# Substitutions in an antibody Fv against GLRX1

Target, GLRX1 from Hepatospora eriocheir: MTDNKEKLEINNESIKDTLVYYKEKLFTKSNKCNTEYYDMIKLKYKDIPTTFIVSKEGCPYCTKTFIIMNSNGIKYKIYDKIKDKEFSDYVKNVTSHHTFPKIFLNKTFIGGHSELTNININDFIK

Starting Fv, with heavy (HC) and light (LC) chains each numbered sequentially: VH: EVKLQESGPSLVKPSQTLSLTCSVTGDPETVHNWSWIRQFPGNRLEYMGFVVYNGNTLYNPSLKSRISITRDTSKNQYYLDLNSVTTEDTAVYYCANFNFDYWGQGTTVTVSS VL: DIELTQSPATLSVTPGNSVSISCRASQSLNSKNLRLQLFWYQQKSHESPRLLIKYGSILESGIPSRFSGSGSGTDFTLSINSVETEDLAVYFCQQGRDLPFTFGGGTKLEIK

Structure prediction before any mutation:
């Protein structure tokens, strides 16, 4: 009798499995599924921008990510592992991505730095 | 509107450390990286390095262990230290953002005995 | 390091005529995950550099349309159509593909 709650939990697991598959094989094809992660985060955090990075201090790949974003003229907000701990932990749990950075570009969860270097950035620039 | 202002000594003796401050006002939350650039007599520009708001730095290898760029985010200030200067470090020193669309007015530093 | 070679070192031009300034990179500036990292700056006497052209060909906001940029790979051009007296300046190209970022040696535009 709790079909709606169970369907939501099943949908979350299906989204997670889909993103893992696409991350490994068809990264650009997972854009639709990565948008669903953003929508889940937006349910709890209403004021988040569509482009943001969850980072930590002293993280070399975070710095390399900032360089790529700035070099392409992309505006983004930075959330910190420590200063924004509750948000950072929630994004980790929703995406199952445990390393830094965690990159959202125009509502799409890209993954980390290595995934960012493998996409066509122009497909995401408006 | 972002504005940048360099400050520091105009004369430094050889072998000393050159220390400059960049003060930033009007910083939007989306500008995260600050650079130092210098311009030698004869117009040649040299990129020195940058600091991210979180403290990470990348330096021009030509300056190696002589350069340090640091920050104080509570004051919106960014600092350049260049050790063991010689007369060849005489230049106009600029701070700028990463994309170089905001520049300070520059400060002239002369290294002389 | 990526070296940028500008030519000519000096131009002298009568107002109303057009000029082109060349910038040649020692390595291709094409990149898989970056927009073209070639930029042009204008520096007037006693001023800091002013960004004119970004990403090879995109005019910075507030820059007159008589300025344009073109090129790819290793060969780039800044064009000024119908030069005006306020265009007296030194012009620099800059690459942002590889650290350290590097600048061209500059081209001095003189007005006759």
């Amino acid at each position: 009798m709790t079909d709606n709650k169970e369907k939501l939990e099943i949908n979350n697991e299906s989204i997670k499995d889909t993103l893992v598959y696409y991350k490994e094989k068809l990264f650009t094809k997972s854009n639709k599924c990565n948008t669903e992660y953003y929508d889940m985060i937006k349910l709890k955090y209403k004021d988040i921008p569509t482009t943001f990075i969850v980072s930590k201090e002293g993280c070399p790949y975070c710095t390399k990510t900032f360089i790529i974003m700035n070099s392409n003229g992309i505006k983004y907000k930075i959330y910190d592992k420590i200063k924004d701990k509750e948000f950072s932990d929630y994004v980790k749990n929703v995406t199952s991505h445990h390393t830094f950075p965690k990159i959202f570009l125009n509502k799409t969860f890209i993954g980390g730095h290595s995934e960012l270097t493998n996409i066509n950035i122009n497909d995401f620039i408006k | 509107e972002v504005k940048l202002q360099e400050s520091g000594p105009s004369l430094v003796k050889p072998s000393q450390t050159l220390s400059l401050t960049c003060s930033v006002t009007g910083d939007p939350e989306t500008v995260h990286n600050w650079s130092w650039i210098r311009q030698f007599p004869g117009n040649r520009l040299e990129y020195m390095g940058f600091v991210v708001y979180n403290g990470n730095t990348l330096y021009n290898p030509s300056l190696k262990s002589r350069i340090s760029i640091t920050r104080d985010t509570s004051k919106n200030q960014y600092y350049l230290d260049l050790n063991s200067v010689t007369t060849e470090d005489t230049a106009v020193y600029y701070c700028a953002n990463f994309n170089f669309d905001y520049w300070g007015q520059g400060t002239t530093v002369t290294v002389s005995s | 390091d990526i070296e940028l070679t500008q030519s000519p070192a000096t131009l002298s031009v009568t107002p109303g005529n057009s000029v082109s300034i060349s910038c040649r990179a020692s390595q291709s500036l094409n990149s898989k995950n970056l927009r073209l990292q070639l930029f042009w700056y204008q520096q007037k006497s006693h001023e800091s550099p002013r960004l004119l052209i970004k990403y090879g060909s995109i005019l910075e906001s507030g820059i007159p349309s008589r300025f344009s940029g073109s090129g790819s790979g290793t060969d780039f051009t800044l064009s000024i159509n119908s030069v005006e007296t306020e265009d007296l300046a030194v012009y620099f190209c800059q690459q942002g593909r590889d650290l350290p970022f590097t600048f061209g040696g500059g081209t001095k535009l003189e007005i006759k």

All structures and binding effects described here were predicted by computation, not measured.

## 1. HC p.Thr30Val + LC p.Leu34Pro

In the starting design, the first parent, HC Thr30 (CDR-H1) rested against the target's Lys75, and LC Leu34 (CDR-L1) against its Ile68. The variant was less likely to bind, by the model, and was discarded. It could not be placed reliably on the target. Proline may have distorted the loop, but neither substitution was tested alone.

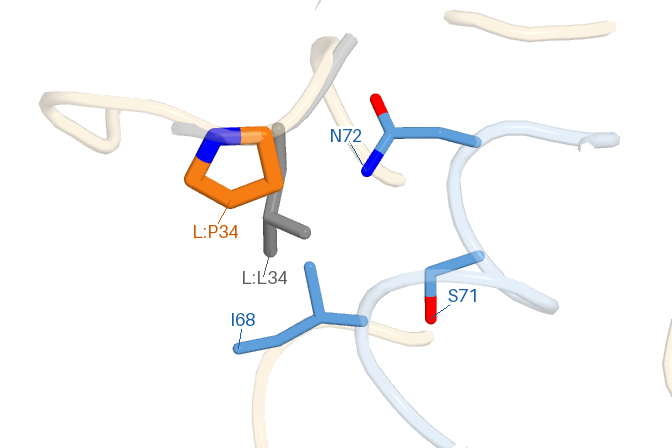
LC p.Leu34Pro near target Ile68, Ser71 and Asn72, with the old side chain gray, the new one orange and target residues blue. Here and below, any dashes link polar atoms that lie close in one sampled model; the text goes by what most predictions agree on, which may be fewer bonds.

## 2. HC p.Asn99Asp + LC p.Asn33Pro

HC Asn99 (CDR-H3) hydrogen-bonded to the backbone of target Asn70. LC Asn33 (CDR-L1) touched target Thr117 and bonded through its own backbone to target Asn72. The pair was predicted to be damaging, and its binding mode was uncertain. Aspartate lacks asparagine's side-chain donor and proline lacks a backbone NH, so either could have cost a hydrogen bond.

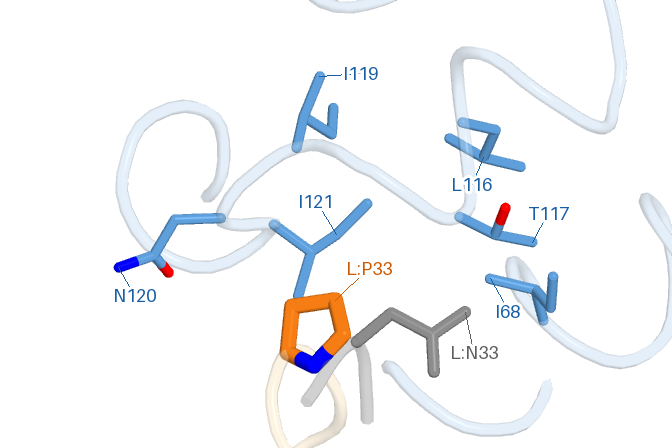
LC p.Asn33Pro, laid onto the parent's pose, near target Ile68, Leu116 and Thr117.

## 3. HC p.Asn33Thr + HC p.Phe98Leu

HC Asn33 (CDR-H1) only grazed target Phe66 and Asn70, while HC Phe98 (CDR-H3) lay against target Ile67 and Asn70. Together the substitutions were predicted to weaken binding. No dependable pose emerged; leucine perhaps covered this helix less well than the ring, though the threonine could also have been responsible.

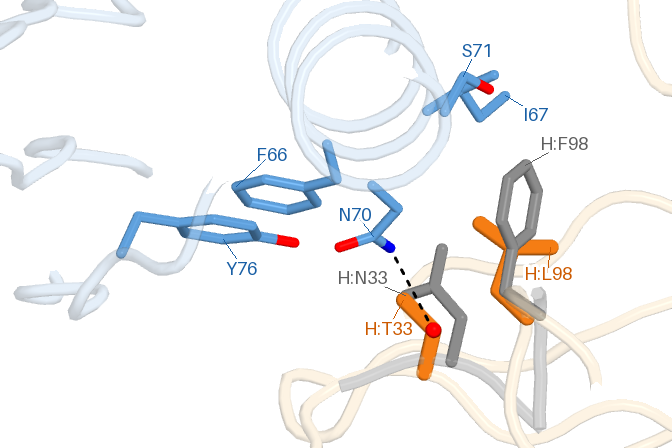
HC p.Asn33Thr + HC p.Phe98Leu with target Phe66, Ile67 and Asn70.

## 4. HC p.Asn33Leu + LC p.Leu34Phe

HC Asn33 still sat at the edge of target Phe66 and Asn70, and LC Leu34 met target Ile68. The result was a large predicted gain, and this variant became the parent.

HC Leu33 lightly brushed target Phe66, Ile67, Asn70 and Tyr76, while LC Phe34 covered target Ile68 and Ser71. The Fv shifted, bringing HC Tyr53 against target Phe66 and into hydrogen bonds with target Ser55 and Asp80, as HC Thr30 and LC Asn33 lost their contacts. Greater hydrophobicity probably suited this partly nonpolar face, but the credit could not be divided between the substitutions.

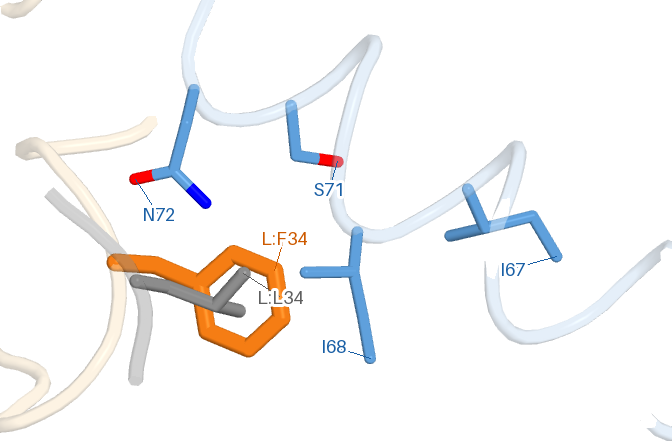
LC p.Leu34Phe beside target Ile67, Ile68, Ser71 and Asn72.

## 5. HC p.Tyr53Trp

Besides bonding to target Ser55 and Asp80, HC Tyr53 (CDR-H2) nestled against target Phe66 and Ile78. Tryptophan was predicted to bind much more weakly. It kept only the Ile78 contact, and the pose moved. The site apparently needed a ring tipped with a hydroxyl, which the bulkier indole could not supply.

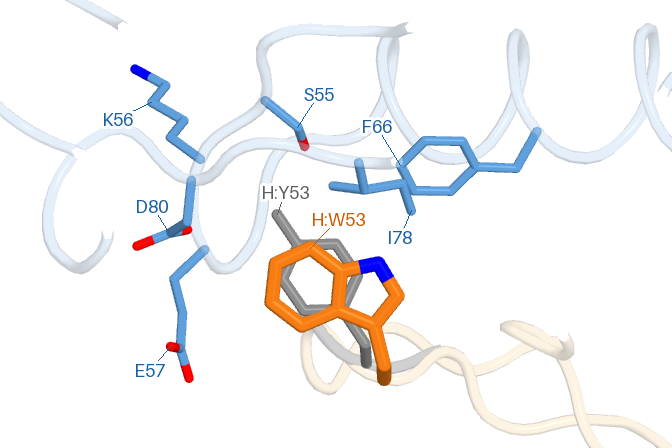
HC p.Tyr53Trp among target Ser55, Phe66, Ile78 and Asp80.

## 6. LC p.Arg35Ser

LC Arg35 (CDR-L1) lay along target Asn72 and hydrogen-bonded to its backbone. Shortening it brought a predicted loss. LC Ser35 and LC Asn33 each bonded to that asparagine through their own backbones, which seemingly did not make up for the long side chain.

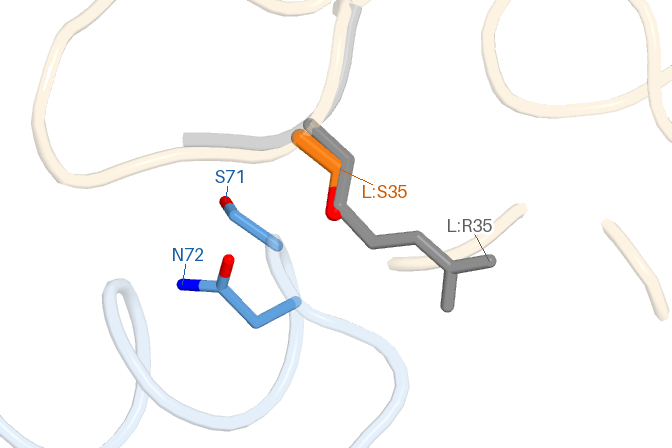
LC p.Arg35Ser next to target Ser71 and Asn72.

## 7. LC p.Tyr55Phe

LC Tyr55 (CDR-L2) hydrogen-bonded to the backbone of target Gly73. Removing its hydroxyl was predicted to be tolerated, with no clear gain, so the parent stayed. Phenylalanine settled against target Asn72 and Gly73, and HC Glu29 reached target Lys77. These contacts may have offset the missing bond.

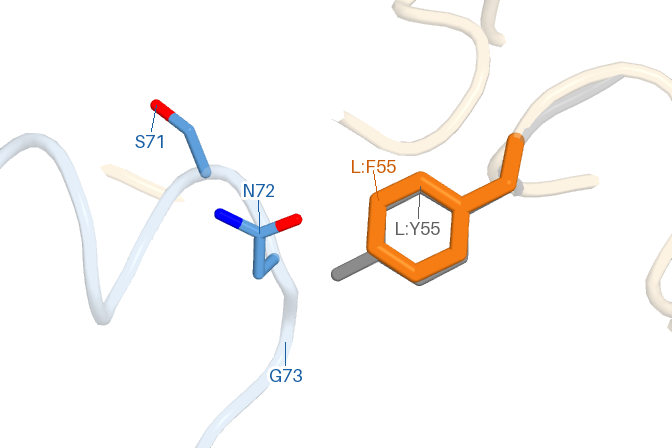
LC p.Tyr55Phe near target Ser71, Asn72 and Gly73, with the parent laid onto the new pose.

## 8. LC p.Tyr55Val

The same tyrosine, bonded to target Gly73, was next replaced by a small branched residue. This variant was far less likely to bind, by the model. Valine made no lasting contact and the Fv shifted, although HC Asn56 gained a bond to the backbone of target Cys59. In this parent, the ring's reach seemed to matter more than its hydroxyl.

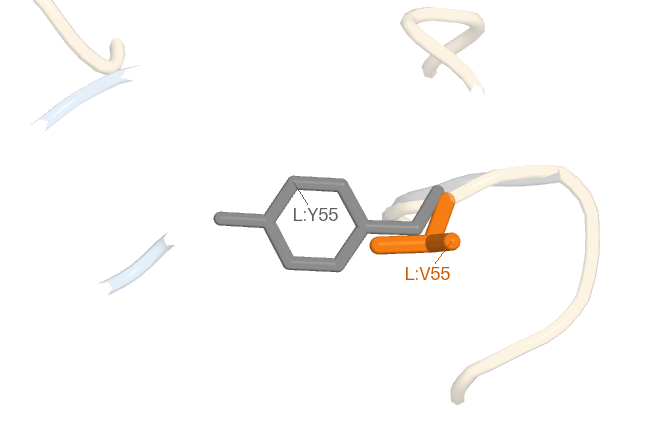
LC p.Tyr55Val, with the parent laid onto the new pose and no target residue near enough to draw.

## 9. HC p.Asn54Ser + HC p.Asn56Ser

In CDR-H2, HC Asn54 touched target Glu57 and hydrogen-bonded to target Thr63 and the backbones of Gly58 and Cys59. HC Asn56 also bonded to target Gly58 and Thr63. A large predicted loss followed. HC Ser54 retained only the Glu57 contact, HC Ser56 skimmed Thr63, and the pose changed. The serines were probably too short to sustain the network, though their separate effects were unknown.

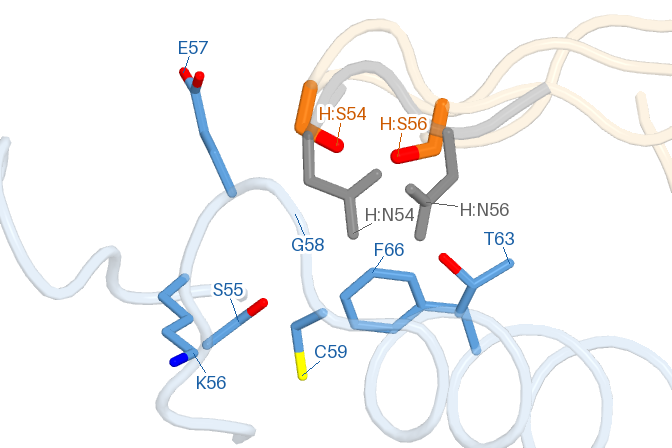
HC p.Asn54Ser + HC p.Asn56Ser facing target Glu57, Gly58, Cys59 and Thr63.

## 10. HC p.Asn99Tyr

HC Asn99 now hydrogen-bonded to both the backbone and side chain of target Asn70. Tyrosine was predicted to be severely damaging. It still touched Asn70 but formed neither bond, suggesting that a compact amide suited this spot better than added bulk.

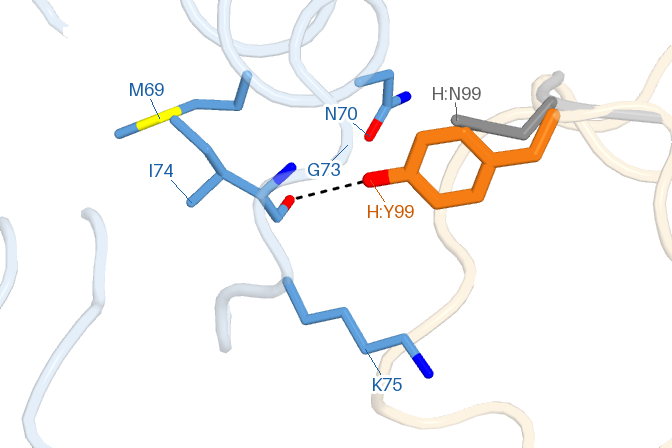
HC p.Asn99Tyr near target Met69, Asn70 and Gly73, with the parent laid onto the new pose.

## 11. HC p.Asn54Gly

HC Asn54, which engaged target Glu57, Gly58, Cys59 and Thr63, was this time changed alone. The substitution was predicted to weaken binding. Only its backbone bond to Gly58 survived, pointing to the amide as the useful feature. Elsewhere, LC Phe34 left target Ile68, LC Lys32 met target Leu26, and LC Arg97 approached the like-charged target Lys23.

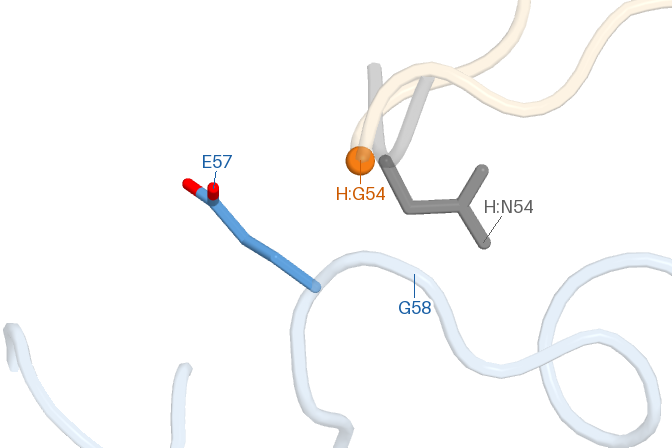
HC p.Asn54Gly beside target Glu57 and Gly58, with the parent laid onto the new pose.

## 12. HC p.Thr30Tyr

HC Thr30 had no persistent target contact in the parent. With tyrosine there, the Fv was predicted to bind more tightly, and it became the new parent.

The ring stretched along target Lys75, Tyr76 and Lys77, plausibly covering surface that threonine could not reach, including the lysines' aliphatic stems. Distant changes may also have contributed: HC Asn56 met target Ile15, HC Leu58 met target Lys16, and LC Lys32 formed a backbone bond with target Lys23. Meanwhile, LC Phe34 lost its packing with target Ile68, as did LC Arg35 with target Asn72.

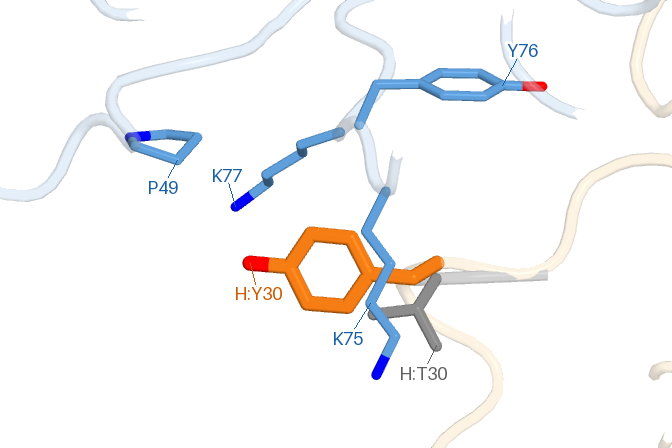
HC p.Thr30Tyr alongside target Lys75, Tyr76 and Lys77, with the previous parent laid onto the new pose.

## 13. HC p.Asn54Tyr + LC p.Ser31Tyr

HC Asn54 retained its bonds to target Gly58, Cys59 and Thr63, and LC Ser31 (CDR-L1) touched target Lys23. The double substitution gave a predicted loss. In a shifted pose, HC Tyr54 bonded to target Ser55 and contacted target Lys56, Glu57 and Phe66, while LC Tyr31 found no stable partner. Losing the asparagine's network again offered a likely explanation, although the LC substitution may have shared the blame.

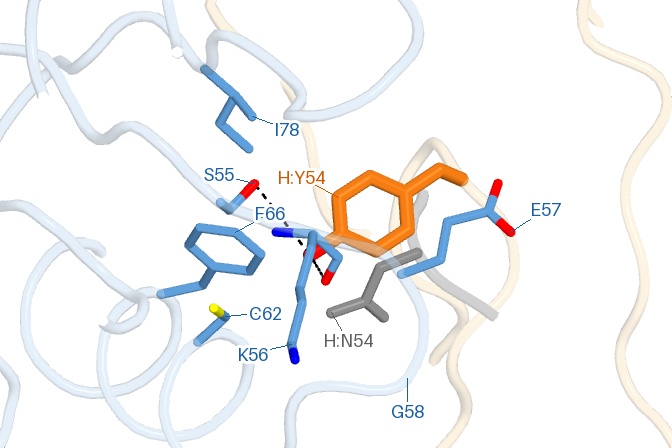
HC p.Asn54Tyr near target Ser55, Lys56, Glu57 and Phe66.

## 14. HC p.Leu58Asn + LC p.Tyr55Val

HC Leu58 (CDR-H2) leaned on target Ile15 and Lys16, whereas LC Tyr55 now only brushed target Ser71, Asn72 and Gly73. Predicted binding was essentially unchanged, and the parent was kept.

HC Asn58 hydrogen-bonded to target Asn12 and the backbone of Ile10, and HC Asn56 and HC Thr57 bonded to the backbone of target Leu8. LC Val55 again lacked a lasting contact. It may have cost less than in variant 8 because the tyrosine was already loosely engaged, or the new bonds may have compensated.

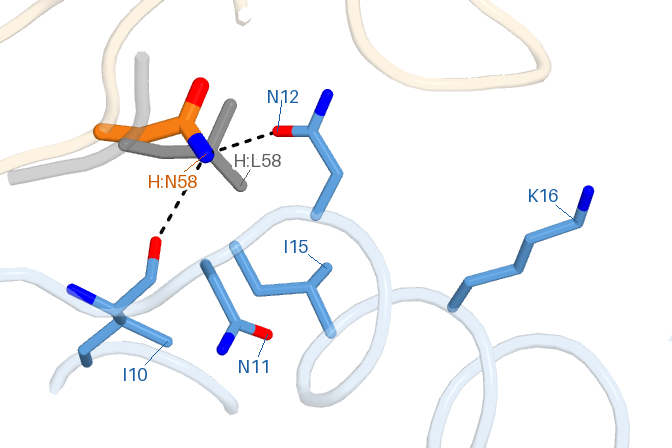
HC p.Leu58Asn near target Ile10, Asn12, Ile15 and Lys16.

## The resulting design

Variant 12 was the best overall, carrying HC p.Thr30Tyr + HC p.Asn33Leu + LC p.Leu34Phe. It was far more likely to bind than the starting Fv, by the model, and its interface was predicted with confidence.

Final sequence: VH: EVKLQESGPSLVKPSQTLSLTCSVTGDPEYVHLWSWIRQFPGNRLEYMGFVVYNGNTLYNPSLKSRISITRDTSKNQYYLDLNSVTTEDTAVYYCANFNFDYWGQGTTVTVSS VL: DIELTQSPATLSVTPGNSVSISCRASQSLNSKNFRLQLFWYQQKSHESPRLLIKYGSILESGIPSRFSGSGSGTDFTLSINSVETEDLAVYFCQQGRDLPFTFGGGTKLEIK

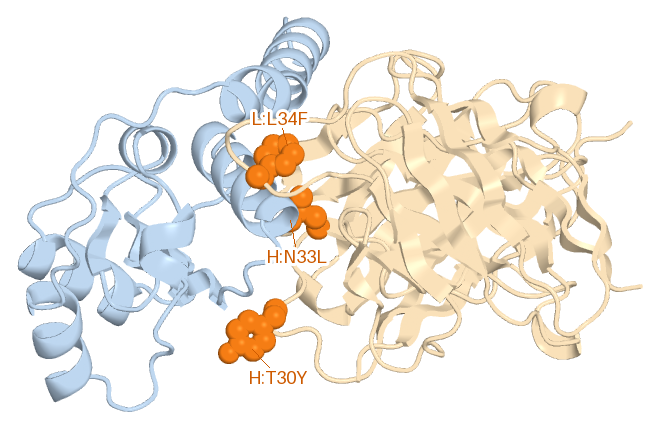
The final complex, with the target pale blue, the binder pale orange and side chains that differ from the start as orange spheres.

## What the predictions favored

The predictions favored hydrophobic cover over the target's Phe66 and Ile67, supplied by HC Leu33, Phe50, Val52 and Phe98. They also favored an aromatic ring at HC 30, along target Lys75 to Lys77. LC Phe34, whose benefit was never separated from that of HC Leu33, finished against target Leu19, Tyr22 and Lys23.

Polar sites were particular about their partners. Target Ser55 and Asp80 preferred tyrosine at HC 53, and target Asn70 preferred asparagine at HC 99. The target's Gly58, Cys59 and Thr63 were best served by asparagine at HC 54, supported by HC Asn56.

The predictions argued against enlarging HC 53 or HC 99, replacing HC Asn54, and shortening LC Arg35 or removing the LC 55 ring while these engaged the target. Prolines in CDR-L1 also looked risky, though they were tested only alongside other substitutions.